Designing an antibody Fv against citrate lyase acyl carrier protein

The target, a bacterial citrate lyase acyl carrier protein: MEIYNKGIAGTLESSDAMITVEPNESGIELYVDSVVMNVYGRQIKELILKTLATLEVAKAKVTVIDKGALECTLKARLECAVYRSCDASRKNIPWENI

The starting Fv: VH: QVQLVQSGAEVKKPGSSVKVSCKASGGSFSSSDISWVRQAPGQGLEYLGYIEVFNGYTNYNEKFKGRVTITADKSTSTAYMELSSLRSEDTAVYYCARELYIVSPGGGQDVVWGQGTMVTVSS VL: DVVMTQSPLSLPVTLGQPASISCRSSQSLLSSYGFTYLNWFQQRPGQSPRRLIYKVSNRDSGVPDRFSGSGSGTDFTLKISRVEAEDVGVYYCMQDLNGLWTFGQGTKLEIK

A model of the two together, with the target as the first chain:
């Protein structure tokens, strides 16, 4: 998938994460700030990278502000942010309804 | 194309401090993690800790906690490792390693190493 | 703290023959995210370390396919199907489950 626009998903509430996906010219830039950095910091980053691989995203800037989200929440927020940021035509992605 | 260039060899007295620099080129420095590893002569690899450049978060091996400080300067794309209260056992080659993000089925990061900095602690 | 134990510590091998290095961790390296955080590094004489394998079995870019990793939980193996002269060096397993790296003691591979 190609990233064309900024997409945002999630919140800064406890047990949630806010994930922002933006276009990048070359490869991945990943920024993570998490309340559990000391234990899960690398694991969160690798989950993000694996999920981007599954979605076939090779170029993106991804910012994650994690307030203790579960794995399934992190993955769902990232998928949603990618979907919101990815529209080559923009004709069939209802950004305002997601 | 990503490179790490470390500062030169140092000779230090016991009780003093050393600060090794690690200058990064290529890619976005702010999206990197910088790790520090040492190797005493004829010995194995020993981890000191790392810094996440984005937010300044650091995590240290408990063995070195209280003696090691890892910092980064975004304006110069340079990470630093400072080890205080040096002892002869701290004589080693000190490596920096940069973790670069790649998209892979394993969720991987690529790792690029500096050339190493010899620190000799002797009376 | 996670302890990584390698076996053997010295491995003389005849050129063209297979080699196998074992690594055991003091605790499971499997995360709640389903990743297993076991890596293999090579350090040739006089060089910086180089990662060969990450997440148990994934070869890094440029690593020959004669290198393979396997294992799960606490028991892991690096195999070299046919040892070549350039494979001389020290091999380390490493865990990074909790953000801090822990290396095994190293296995010195030599051509006999």
């Amino acid at each position: 998938m190609e990233i064309y626009n900024k997409g945002i998903a999630g919140t800064l509430e406890s047990s949630d994460a806010m994930i922002t996906v933006e276009p990048n010219e070359s490869g991945i830039e990943l920024y993570v700030d998490s309340v559990v950095m000391n234990v899960y910091g690398r694991q969160i980053k690798e989950l993000i990278l694996k999920t981007l691989a599954t979605l076939e995203v090779a170029k993106a800037k991804v910012t994650v502000i994690d307030k203790g989200a579960l794995e399934c929440t992190l993955k769902a927020r990232l998928e949603c942010a990618v979907y919101r940021s990815c529209d080559a035509s923009r004709k069939n992605i209802p950004w305002e309804n997601i | 194309q990503v490179q790490l260039v470390q500062s030169g060899a140092e000779v230090k007295k016991p009780g003093s401090s050393v600060k090794v620099s690690c200058k990064a080129s290529g890619g976005s420095f702010s999206s990197s993690d910088i790790s520090w590893v040492r190797q005493a002569p004829g010995q194995g690899l020993e981890y000191l800790g790392y810094i996440e450049v984005f937010n300044g978060y650091t995590n240290y091996n408990e063995k070195f906690k209280g003696r090691v400080t890892i910092t980064a300067d975004k304006s110069t794309s340079t990470a630093y490792m400072e080890l205080s209260s040096l002892r002869s056992e701290d004589t080693a080659v000190y490596y920096c390693a940069r973790e670069l993000y790649i998209v892979s089925p394993g969720g991987g990061q690529d790792v690029v190493w500096g050339q190493g900095t010899m620190v000799t602690v002797s009376s | 703290d996670v302890v990584m134990t390698q076996s053997p510590l010295s491995l003389p091998v005849t050129l063209g023959q297979p080699a196998s290095i074992s690594c055991r961790s003091s605790q499971s390296l499997l995360s709640s995210y389903g990743f297993t955080y076991l890596n293999w590094f090579q350090q040739r004489p006089g060089q910086s370390p180089r990662r060969l394998i990450y997440k148990v079995s994934n070869r890094d870019s440029g690593v020959p396919d004669r290198f393979s990793g396997s294992g799960s939980g606490t028991d892991f193996t690096l195999k070299i199907s046919r040892v070549e002269a350039e494979d001389v060096g020290v091999y380390y397993c490493m865990q990074d489950l909790n953000g801090l790296w822990t290396f095994g003691q190293g296995t010195k591979l030599e051509i006999k």

The site centers on a target helix bearing Arg42, Gln43, Lys45 and Glu46 among hydrophobic residues, beside a strand running from Ile28 to Asp33. Binder residues are marked HC (heavy chain) or LC (light chain), and unmarked residues are the target's. Numbering is sequential along each chain. All structures and outcomes here come from computation, not experiment. Each candidate is compared with the parent sequence, the best design so far.

1. Problem: Is proline in place of HC Val103 predicted to sacrifice binding strength? Solution: No, predicted strength is about the same, and the parent sequence stays. Either side chain at this CDR-H3 position rests against Ile28, Leu52 and Ala53, suggesting that a compact nonpolar residue is enough for this patch.

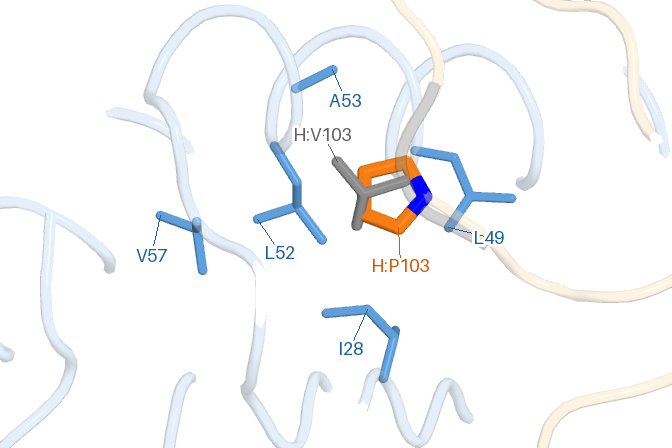
Proline (orange) in place of HC Val103 (gray), with target Ile28, Leu49, Leu52 and Ala53 in blue. Only one of the repeated predictions is pictured each time, with dashes for its possible hydrogen bonds; the text goes by what most predictions agree on, which may be fewer bonds.

2. Problem: Asparagine in place of HC Ser28, phenylalanine in place of both HC Tyr101 and LC Tyr33, and proline in place of HC Val103: keep or toss? Solution: Keep; predicted binding improves, and this becomes the parent sequence. In CDR-H1, HC Asn28 retains the hydrogen bond to Tyr31 and adds another to Glu29. In CDR-L1, LC Phe33 still lies against Gln43, Ile44, Leu47 and Glu71 and now reaches Tyr40, while LC Ser31 gains a hydrogen bond to Gln43. HC Phe101 gives up its hydrogen bond to Lys45, and HC Pro103 keeps valine's contacts. No single mutation can take the credit.

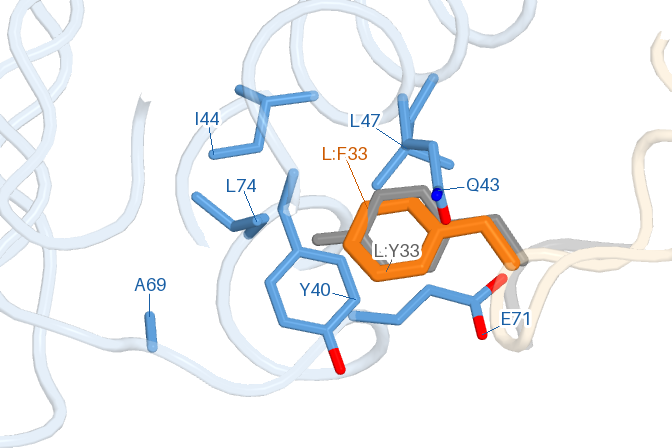
Phenylalanine in place of LC Tyr33, with target Tyr40, Gln43, Ile44, Leu47 and Glu71.

3. Problem: Is the predicted effect on affinity of histidine in place of LC Phe33 positive, negative or null? Solution: Negative, so phenylalanine stays. Histidine holds on to Tyr40 but loses Gln43, Ile44, Leu47 and Glu71, and LC Ser31 lets go of Gln43. The smaller, more polar ring probably fills this partly hydrophobic surface poorly.

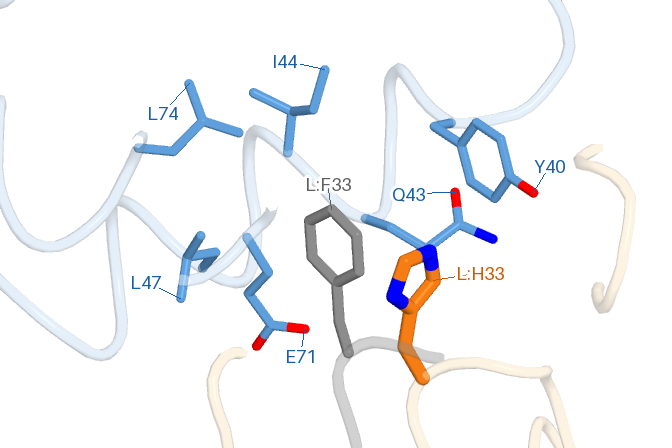
Histidine in place of LC Phe33, with target Tyr40, Gln43, Ile44, Leu47 and Glu71.

4. Problem: Does proline in place of LC Leu100 cost anything in modelled binding? Solution: No cost; modelled binding holds, and the parent sequence is unchanged. Neither residue at this CDR-L3 position makes lasting contact with the target. Neighboring LC Gly99 loses its backbone hydrogen bond to Arg42 without evident penalty.

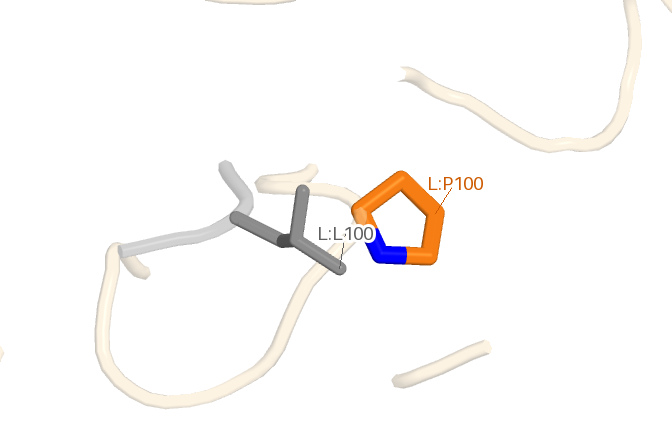
Proline in place of LC Leu100, with no target residue near enough to draw.

5. Problem: Describe the change in predicted affinity with isoleucine in place of HC Tyr57, methionine in place of HC Phe101, leucine in place of HC Ile102 and tyrosine in place of LC Phe33. Solution: Predicted affinity falls, and the candidate is dropped. In CDR-H2, HC Ile57 loses the ring's contacts with Met37 and Asn38. HC Met101 still meets Leu30, Lys45 and Leu49, HC Leu102 remains peripheral, and LC Tyr33 even adds Leu74 and a backbone hydrogen bond to Gln43. Losing HC Tyr57 is a plausible cause, though it is not isolated.

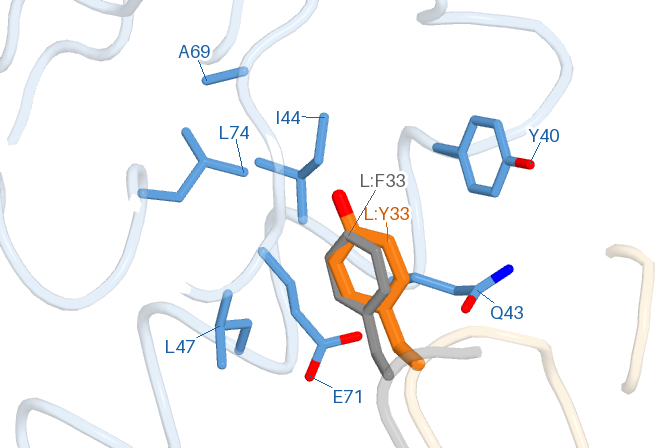
Tyrosine in place of LC Phe33, with target Tyr40, Gln43, Ile44, Leu47 and Leu74.

6. Problem: Is weaker binding expected with leucine in place of HC Asn28? Solution: Yes, weaker binding is predicted, so asparagine stays. Leucine still touches Glu29, but its side chain cannot hydrogen-bond to Glu29 or Tyr31. This edge of the strand appears to reward a polar partner.

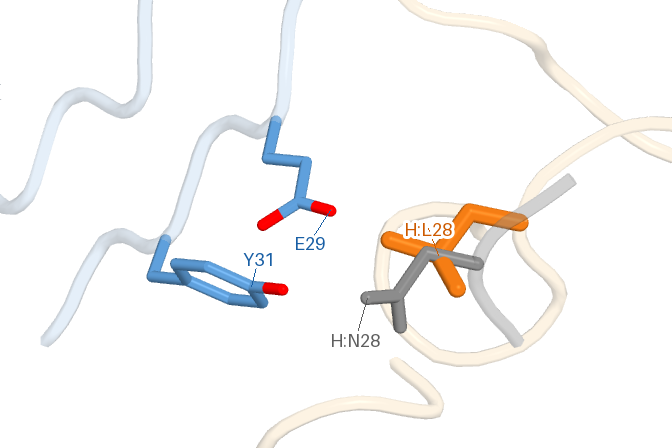
Leucine in place of HC Asn28, with target Glu29 and Tyr31.

7. Problem: Is tyrosine in place of LC Ser32 expected to sacrifice binding strength? Solution: No, expected strength is preserved, and the parent sequence stands. Like serine, tyrosine only grazes Tyr40, Gln43 and Glu71, so the added ring seems to find nothing to settle against.

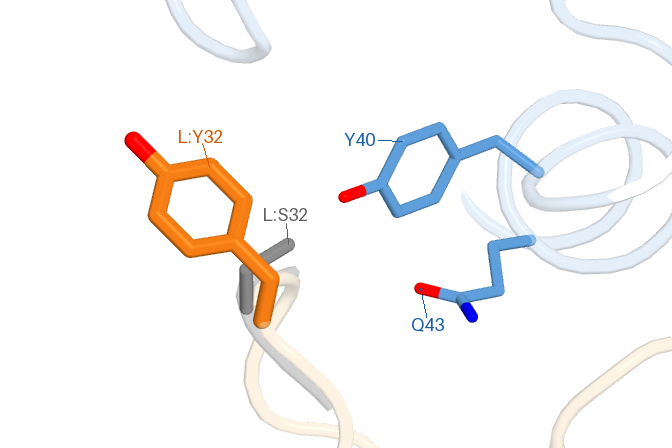
Tyrosine in place of LC Ser32, with target Tyr40 and Gln43.

8. Problem: Aspartate in place of HC Asn55, phenylalanine in place of HC Pro103 and glycine in place of LC Ser32: keep or toss? Solution: Toss; predicted binding worsens greatly. In the parent sequence, HC Asn55 hydrogen-bonds to the Val32 backbone, HC Pro103 sits against Ile28, Leu52 and Ala53, and LC Ser32 is marginal. The candidate cannot be placed reliably on the target, so its contacts are unknown. Crowding by phenylalanine or an unsatisfied charge on aspartate is only conjecture.

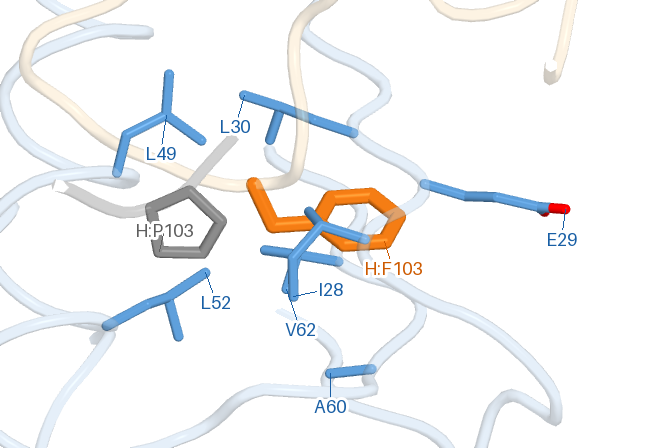
Phenylalanine in place of HC Pro103, overlaid on the parent's pose, with target Ile28, Leu30, Leu49 and Leu52.

9. Problem: With aspartate in place of HC Glu52, tyrosine in place of HC Phe101 and valine in place of HC Pro103, is the predicted effect on affinity positive, negative or null? Solution: Positive, and all three enter the parent sequence. In CDR-H2, HC Asp52 keeps the Lys45 salt bridge and the Met37 contact with a shorter side chain. HC Tyr101 regains its hydrogen bond to Lys45 while still covering Leu30 and Leu49, and HC Val103 occupies the same patch as proline. Since valine and proline were comparable in candidate 1, the gain more likely comes from the mutations around Lys45.

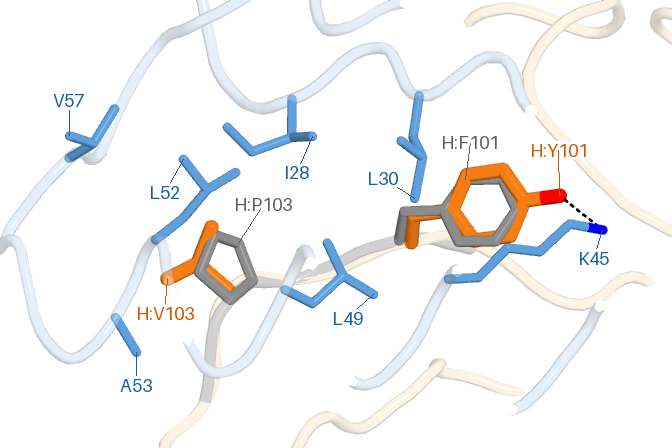
Valine in place of HC Pro103 and tyrosine in place of HC Phe101, with target Ile28, Leu30, Lys45, Leu49 and Leu52.

10. Problem: Is there a cost in modelled binding to serine in place of HC Tyr57, threonine in place of LC Phe33, and aspartate in place of both HC Pro105 and LC Gly99? Solution: Yes, modelled binding weakens, and none is kept. Of phenylalanine's broad footprint, LC Thr33 retains only Leu47, adding a backbone hydrogen bond to Lys50. HC Ser57 trades ring contacts for a hydrogen bond to Asn38, HC Asp105 loses proline's faint contact with Lys50 and Ala53, and the LC Asp99 backbone bonds to Arg42. The new hydrogen bonds may not repay the lost aromatic packing.

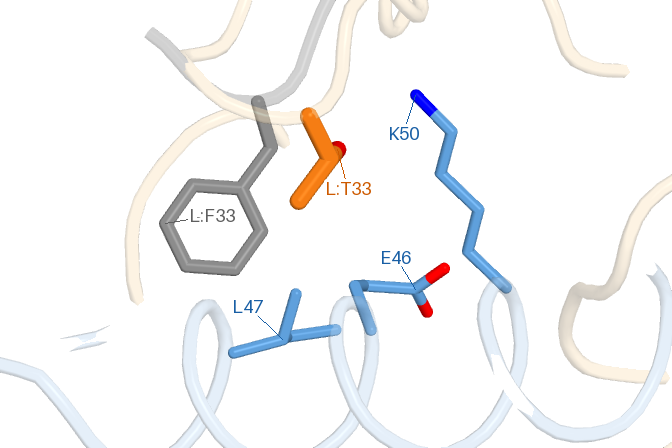
Threonine in place of LC Phe33, the parent overlaid on the new pose, with target Glu46, Leu47 and Lys50.

11. Problem: Describe the change in predicted affinity with lysine in place of LC Tyr37. Solution: Predicted affinity rises, and lysine joins the parent sequence. This CDR-L1 tyrosine lay against Gln43 and Glu46 and hydrogen-bonded to the latter. Lysine forms a salt bridge with Glu46 instead, and LC Phe33 gains a backbone hydrogen bond to Gln43. A positive charge probably suits the carboxylate better than a neutral hydroxyl does.

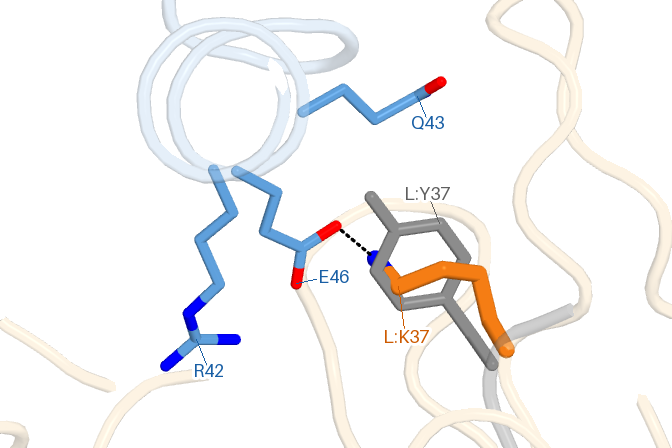
Lysine in place of LC Tyr37, with target Arg42, Gln43 and Glu46.

12. Problem: Is weaker binding expected with leucine in place of both HC Asn28 and LC Asp96, alanine in place of HC Pro105 and methionine in place of LC Gly99? Solution: Yes, far weaker binding is predicted, and the candidate is discarded. In CDR-L3, LC Leu96 removes a negative charge near Glu46 and touches Arg42, while LC Met99 reaches Asn38. However, HC Leu28 again forfeits its hydrogen bonds, HC Ala105 makes no stable contact, and HC Ser31 and HC Ser35 lose bonds to the Leu30 backbone and Arg42, respectively. Candidate 6 implicates HC Leu28, but the others' shares are unresolved.

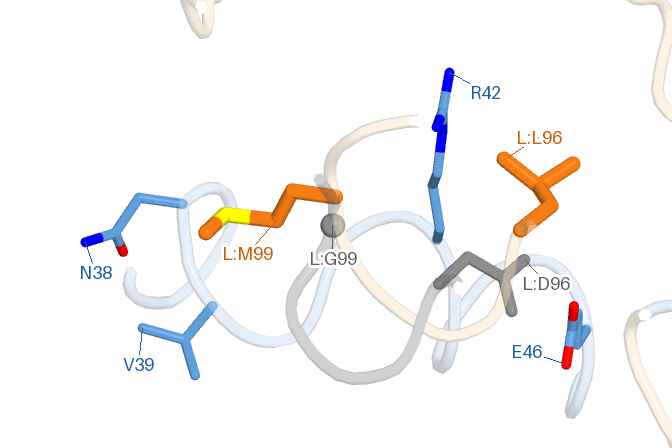
Methionine in place of LC Gly99 and leucine in place of LC Asp96, with target Asn38, Val39, Arg42 and Glu46.

13. Problem: Is glycine in place of HC Gln109 predicted to sacrifice binding strength? Solution: Yes, predicted strength drops, so glutamine stays. It only brushes Lys45, Glu46 and Leu49, and glycine has no lasting contact, so direct interactions explain little. Glycine may loosen CDR-H3.

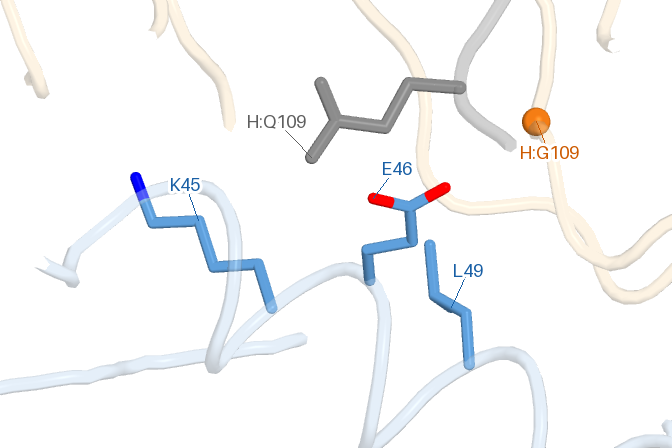
Glycine in place of HC Gln109, with target Lys45, Glu46 and Leu49.

14. Problem: Leucine in place of HC Pro105: keep or toss? Solution: Toss; predicted binding worsens sharply. Proline merely skims Lys50 and Ala53, and leucine engages nothing consistently, which hardly accounts for so large a drop. Elsewhere, hydrogen bonds from HC Ser31 to Leu30 and LC Phe33 to Gln43 disappear as other contacts form. Proline may hold CDR-H3 in a shape that seats the whole Fv.

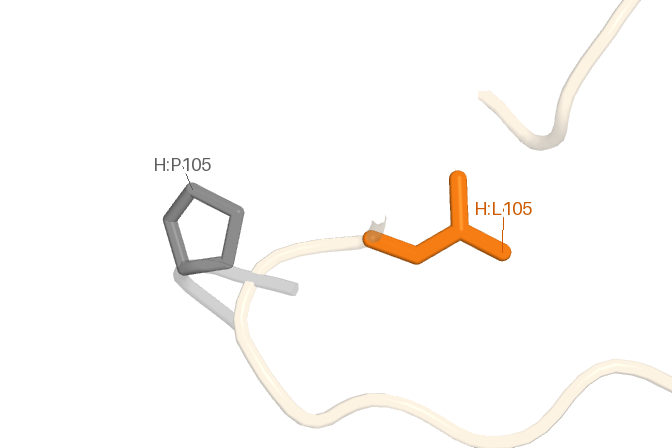
Leucine in place of HC Pro105, the parent overlaid on the new pose, with no target residue near enough to draw.

15. Problem: Is the predicted effect on affinity of glutamine in place of HC Glu99 positive, negative or null? Solution: About null, and the parent sequence remains. At the base of CDR-H3, the salt bridge with Arg42 becomes a hydrogen bond, and LC Trp101 loses touch with that arginine. HC Asp33 picks up a salt bridge to Arg42, which may compensate.

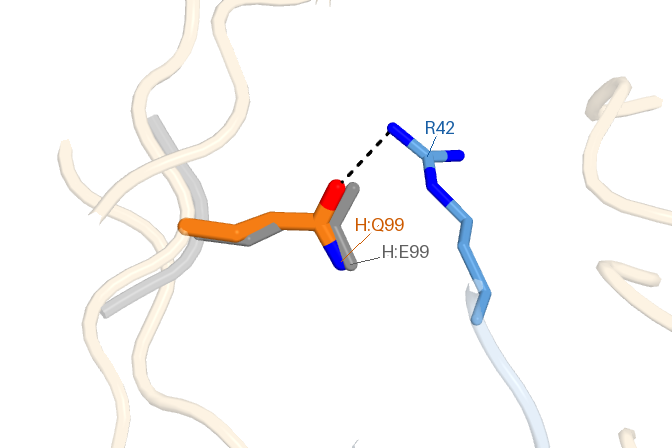
Glutamine in place of HC Glu99, with target Arg42.

16. Problem: Does tryptophan in place of LC Gly99 cost anything in modelled binding? Solution: Yes, modelled binding weakens, so glycine stays. The backbone hydrogen bond to Arg42 survives, but the large ring adds no packing. HC Asp52 loses Met37, and HC Ser31 and LC Phe33 lose hydrogen bonds, suggesting that the bulk shifts the interface unfavorably despite some new contacts elsewhere.

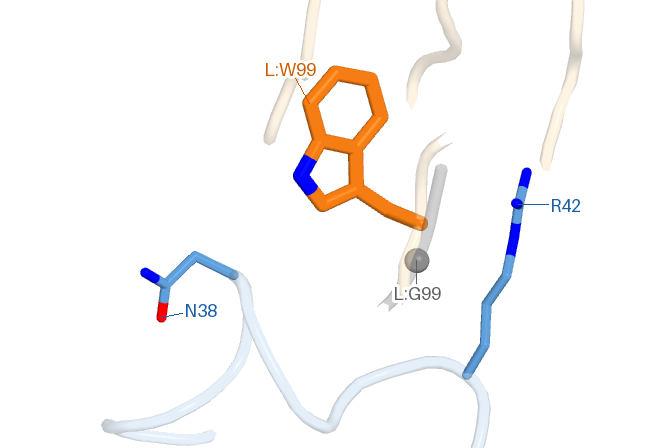
Tryptophan in place of LC Gly99, with target Asn38 and Arg42.

17. Problem: Describe the change in predicted affinity with tryptophan in place of HC Asp33, arginine in place of HC Tyr57, tyrosine in place of LC Lys55 and glutamine in place of LC Asn98. Solution: Predicted affinity falls steeply, and none is carried forward. HC Trp33 spreads over Met37, Gly41, Arg42 and Lys45 but surrenders the Lys45 salt bridge. In CDR-L2, LC Tyr55 reduces a salt bridge with Glu46 to a hydrogen bond. HC Arg57 leaves Met37 and Asn38 to pair with the target's Asp33, and the LC Gln98 backbone bonds to Arg42. Losing charge pairs on the helix plausibly outweighs these additions, though no mutation is tested alone.

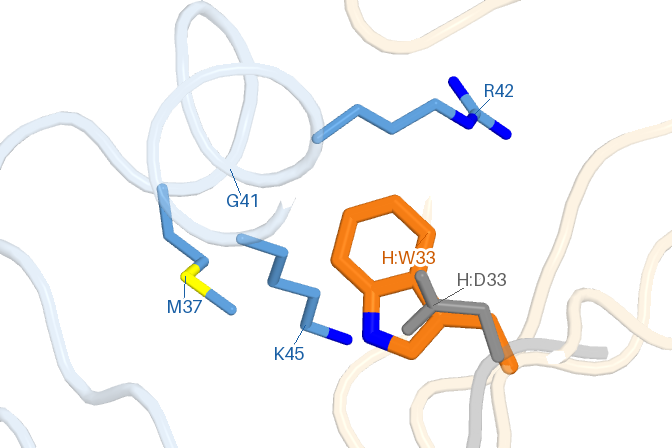
Tryptophan in place of HC Asp33, with target Met37, Gly41, Arg42 and Lys45.

18. Problem: Is weaker binding expected with glutamate in place of HC Asp52? Solution: Yes, far weaker binding is predicted, so aspartate stays. Glutamate still pairs with Lys45 but loses Met37 here, and the backbone hydrogen bond to Gln43 passes from LC Phe33 to LC Leu97. These modest changes do not explain the size of the drop. The shorter acid may simply fit better, which supports a role for it in candidate 9.

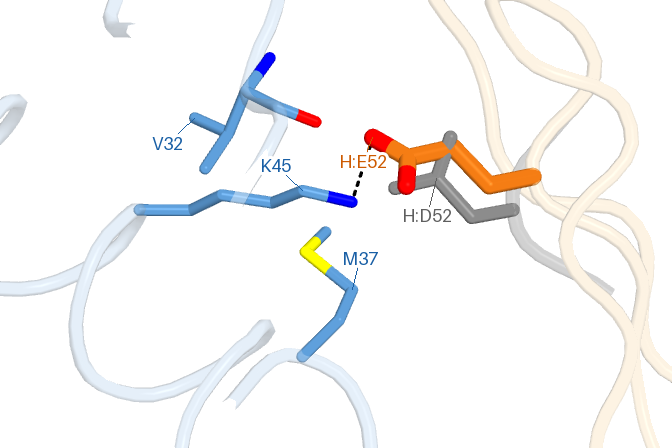
Glutamate in place of HC Asp52, with target Val32, Met37 and Lys45.

The best design overall is candidate 11: VH: QVQLVQSGAEVKKPGSSVKVSCKASGGNFSSSDISWVRQAPGQGLEYLGYIDVFNGYTNYNEKFKGRVTITADKSTSTAYMELSSLRSEDTAVYYCARELYIVSPGGGQDVVWGQGTMVTVSS VL: DVVMTQSPLSLPVTLGQPASISCRSSQSLLSSFGFTKLNWFQQRPGQSPRRLIYKVSNRDSGVPDRFSGSGSGTDFTLKISRVEAEDVGVYYCMQDLNGLWTFGQGTKLEIK

It carries asparagine in place of HC Ser28, aspartate in place of HC Glu52, phenylalanine in place of LC Tyr33 and lysine in place of LC Tyr37. It is predicted to bind far better than the starting Fv, with a confidently modelled interface.

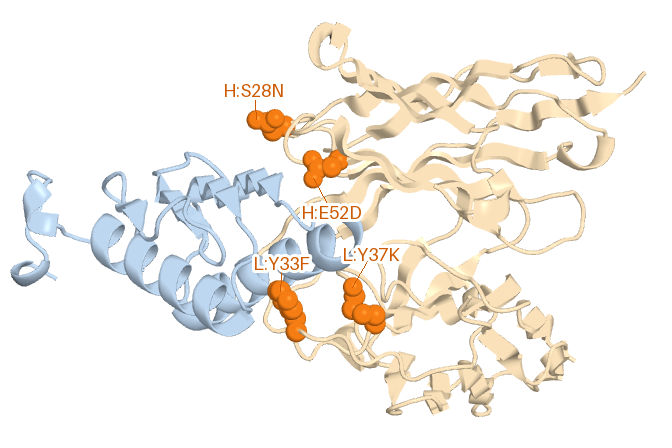
The final complex, target pale blue and binder pale orange, with side chains that differ from the start as orange spheres.

What does this target want from a binder? The predictions favor complementary charges along its helix: HC Asp33 and the short HC Asp52 for Lys45, and LC Lys37 and LC Lys55 for Glu46. Arg42 is held by polar groups from HC Ser35, HC Tyr47 and HC Glu99, where glutamine also serves, and by the rings of HC Tyr50 and LC Trp101.

Around that core, the favored designs have a hydrophobic ring at LC 33, aromatics at HC 57 and HC 101, a compact nonpolar residue at HC 103 and a hydrogen-bonding side chain at HC 28. The evidence for HC 33, HC 57, HC 101 and LC 55 comes only from contacts and combined mutations.

The predictions disfavor histidine at LC 33, leucine at HC 28, the longer acid at HC 52 and bulk at LC 99. They also favor keeping HC Pro105 and HC Gln109, which scarcely contact the target but may maintain the shape of CDR-H3.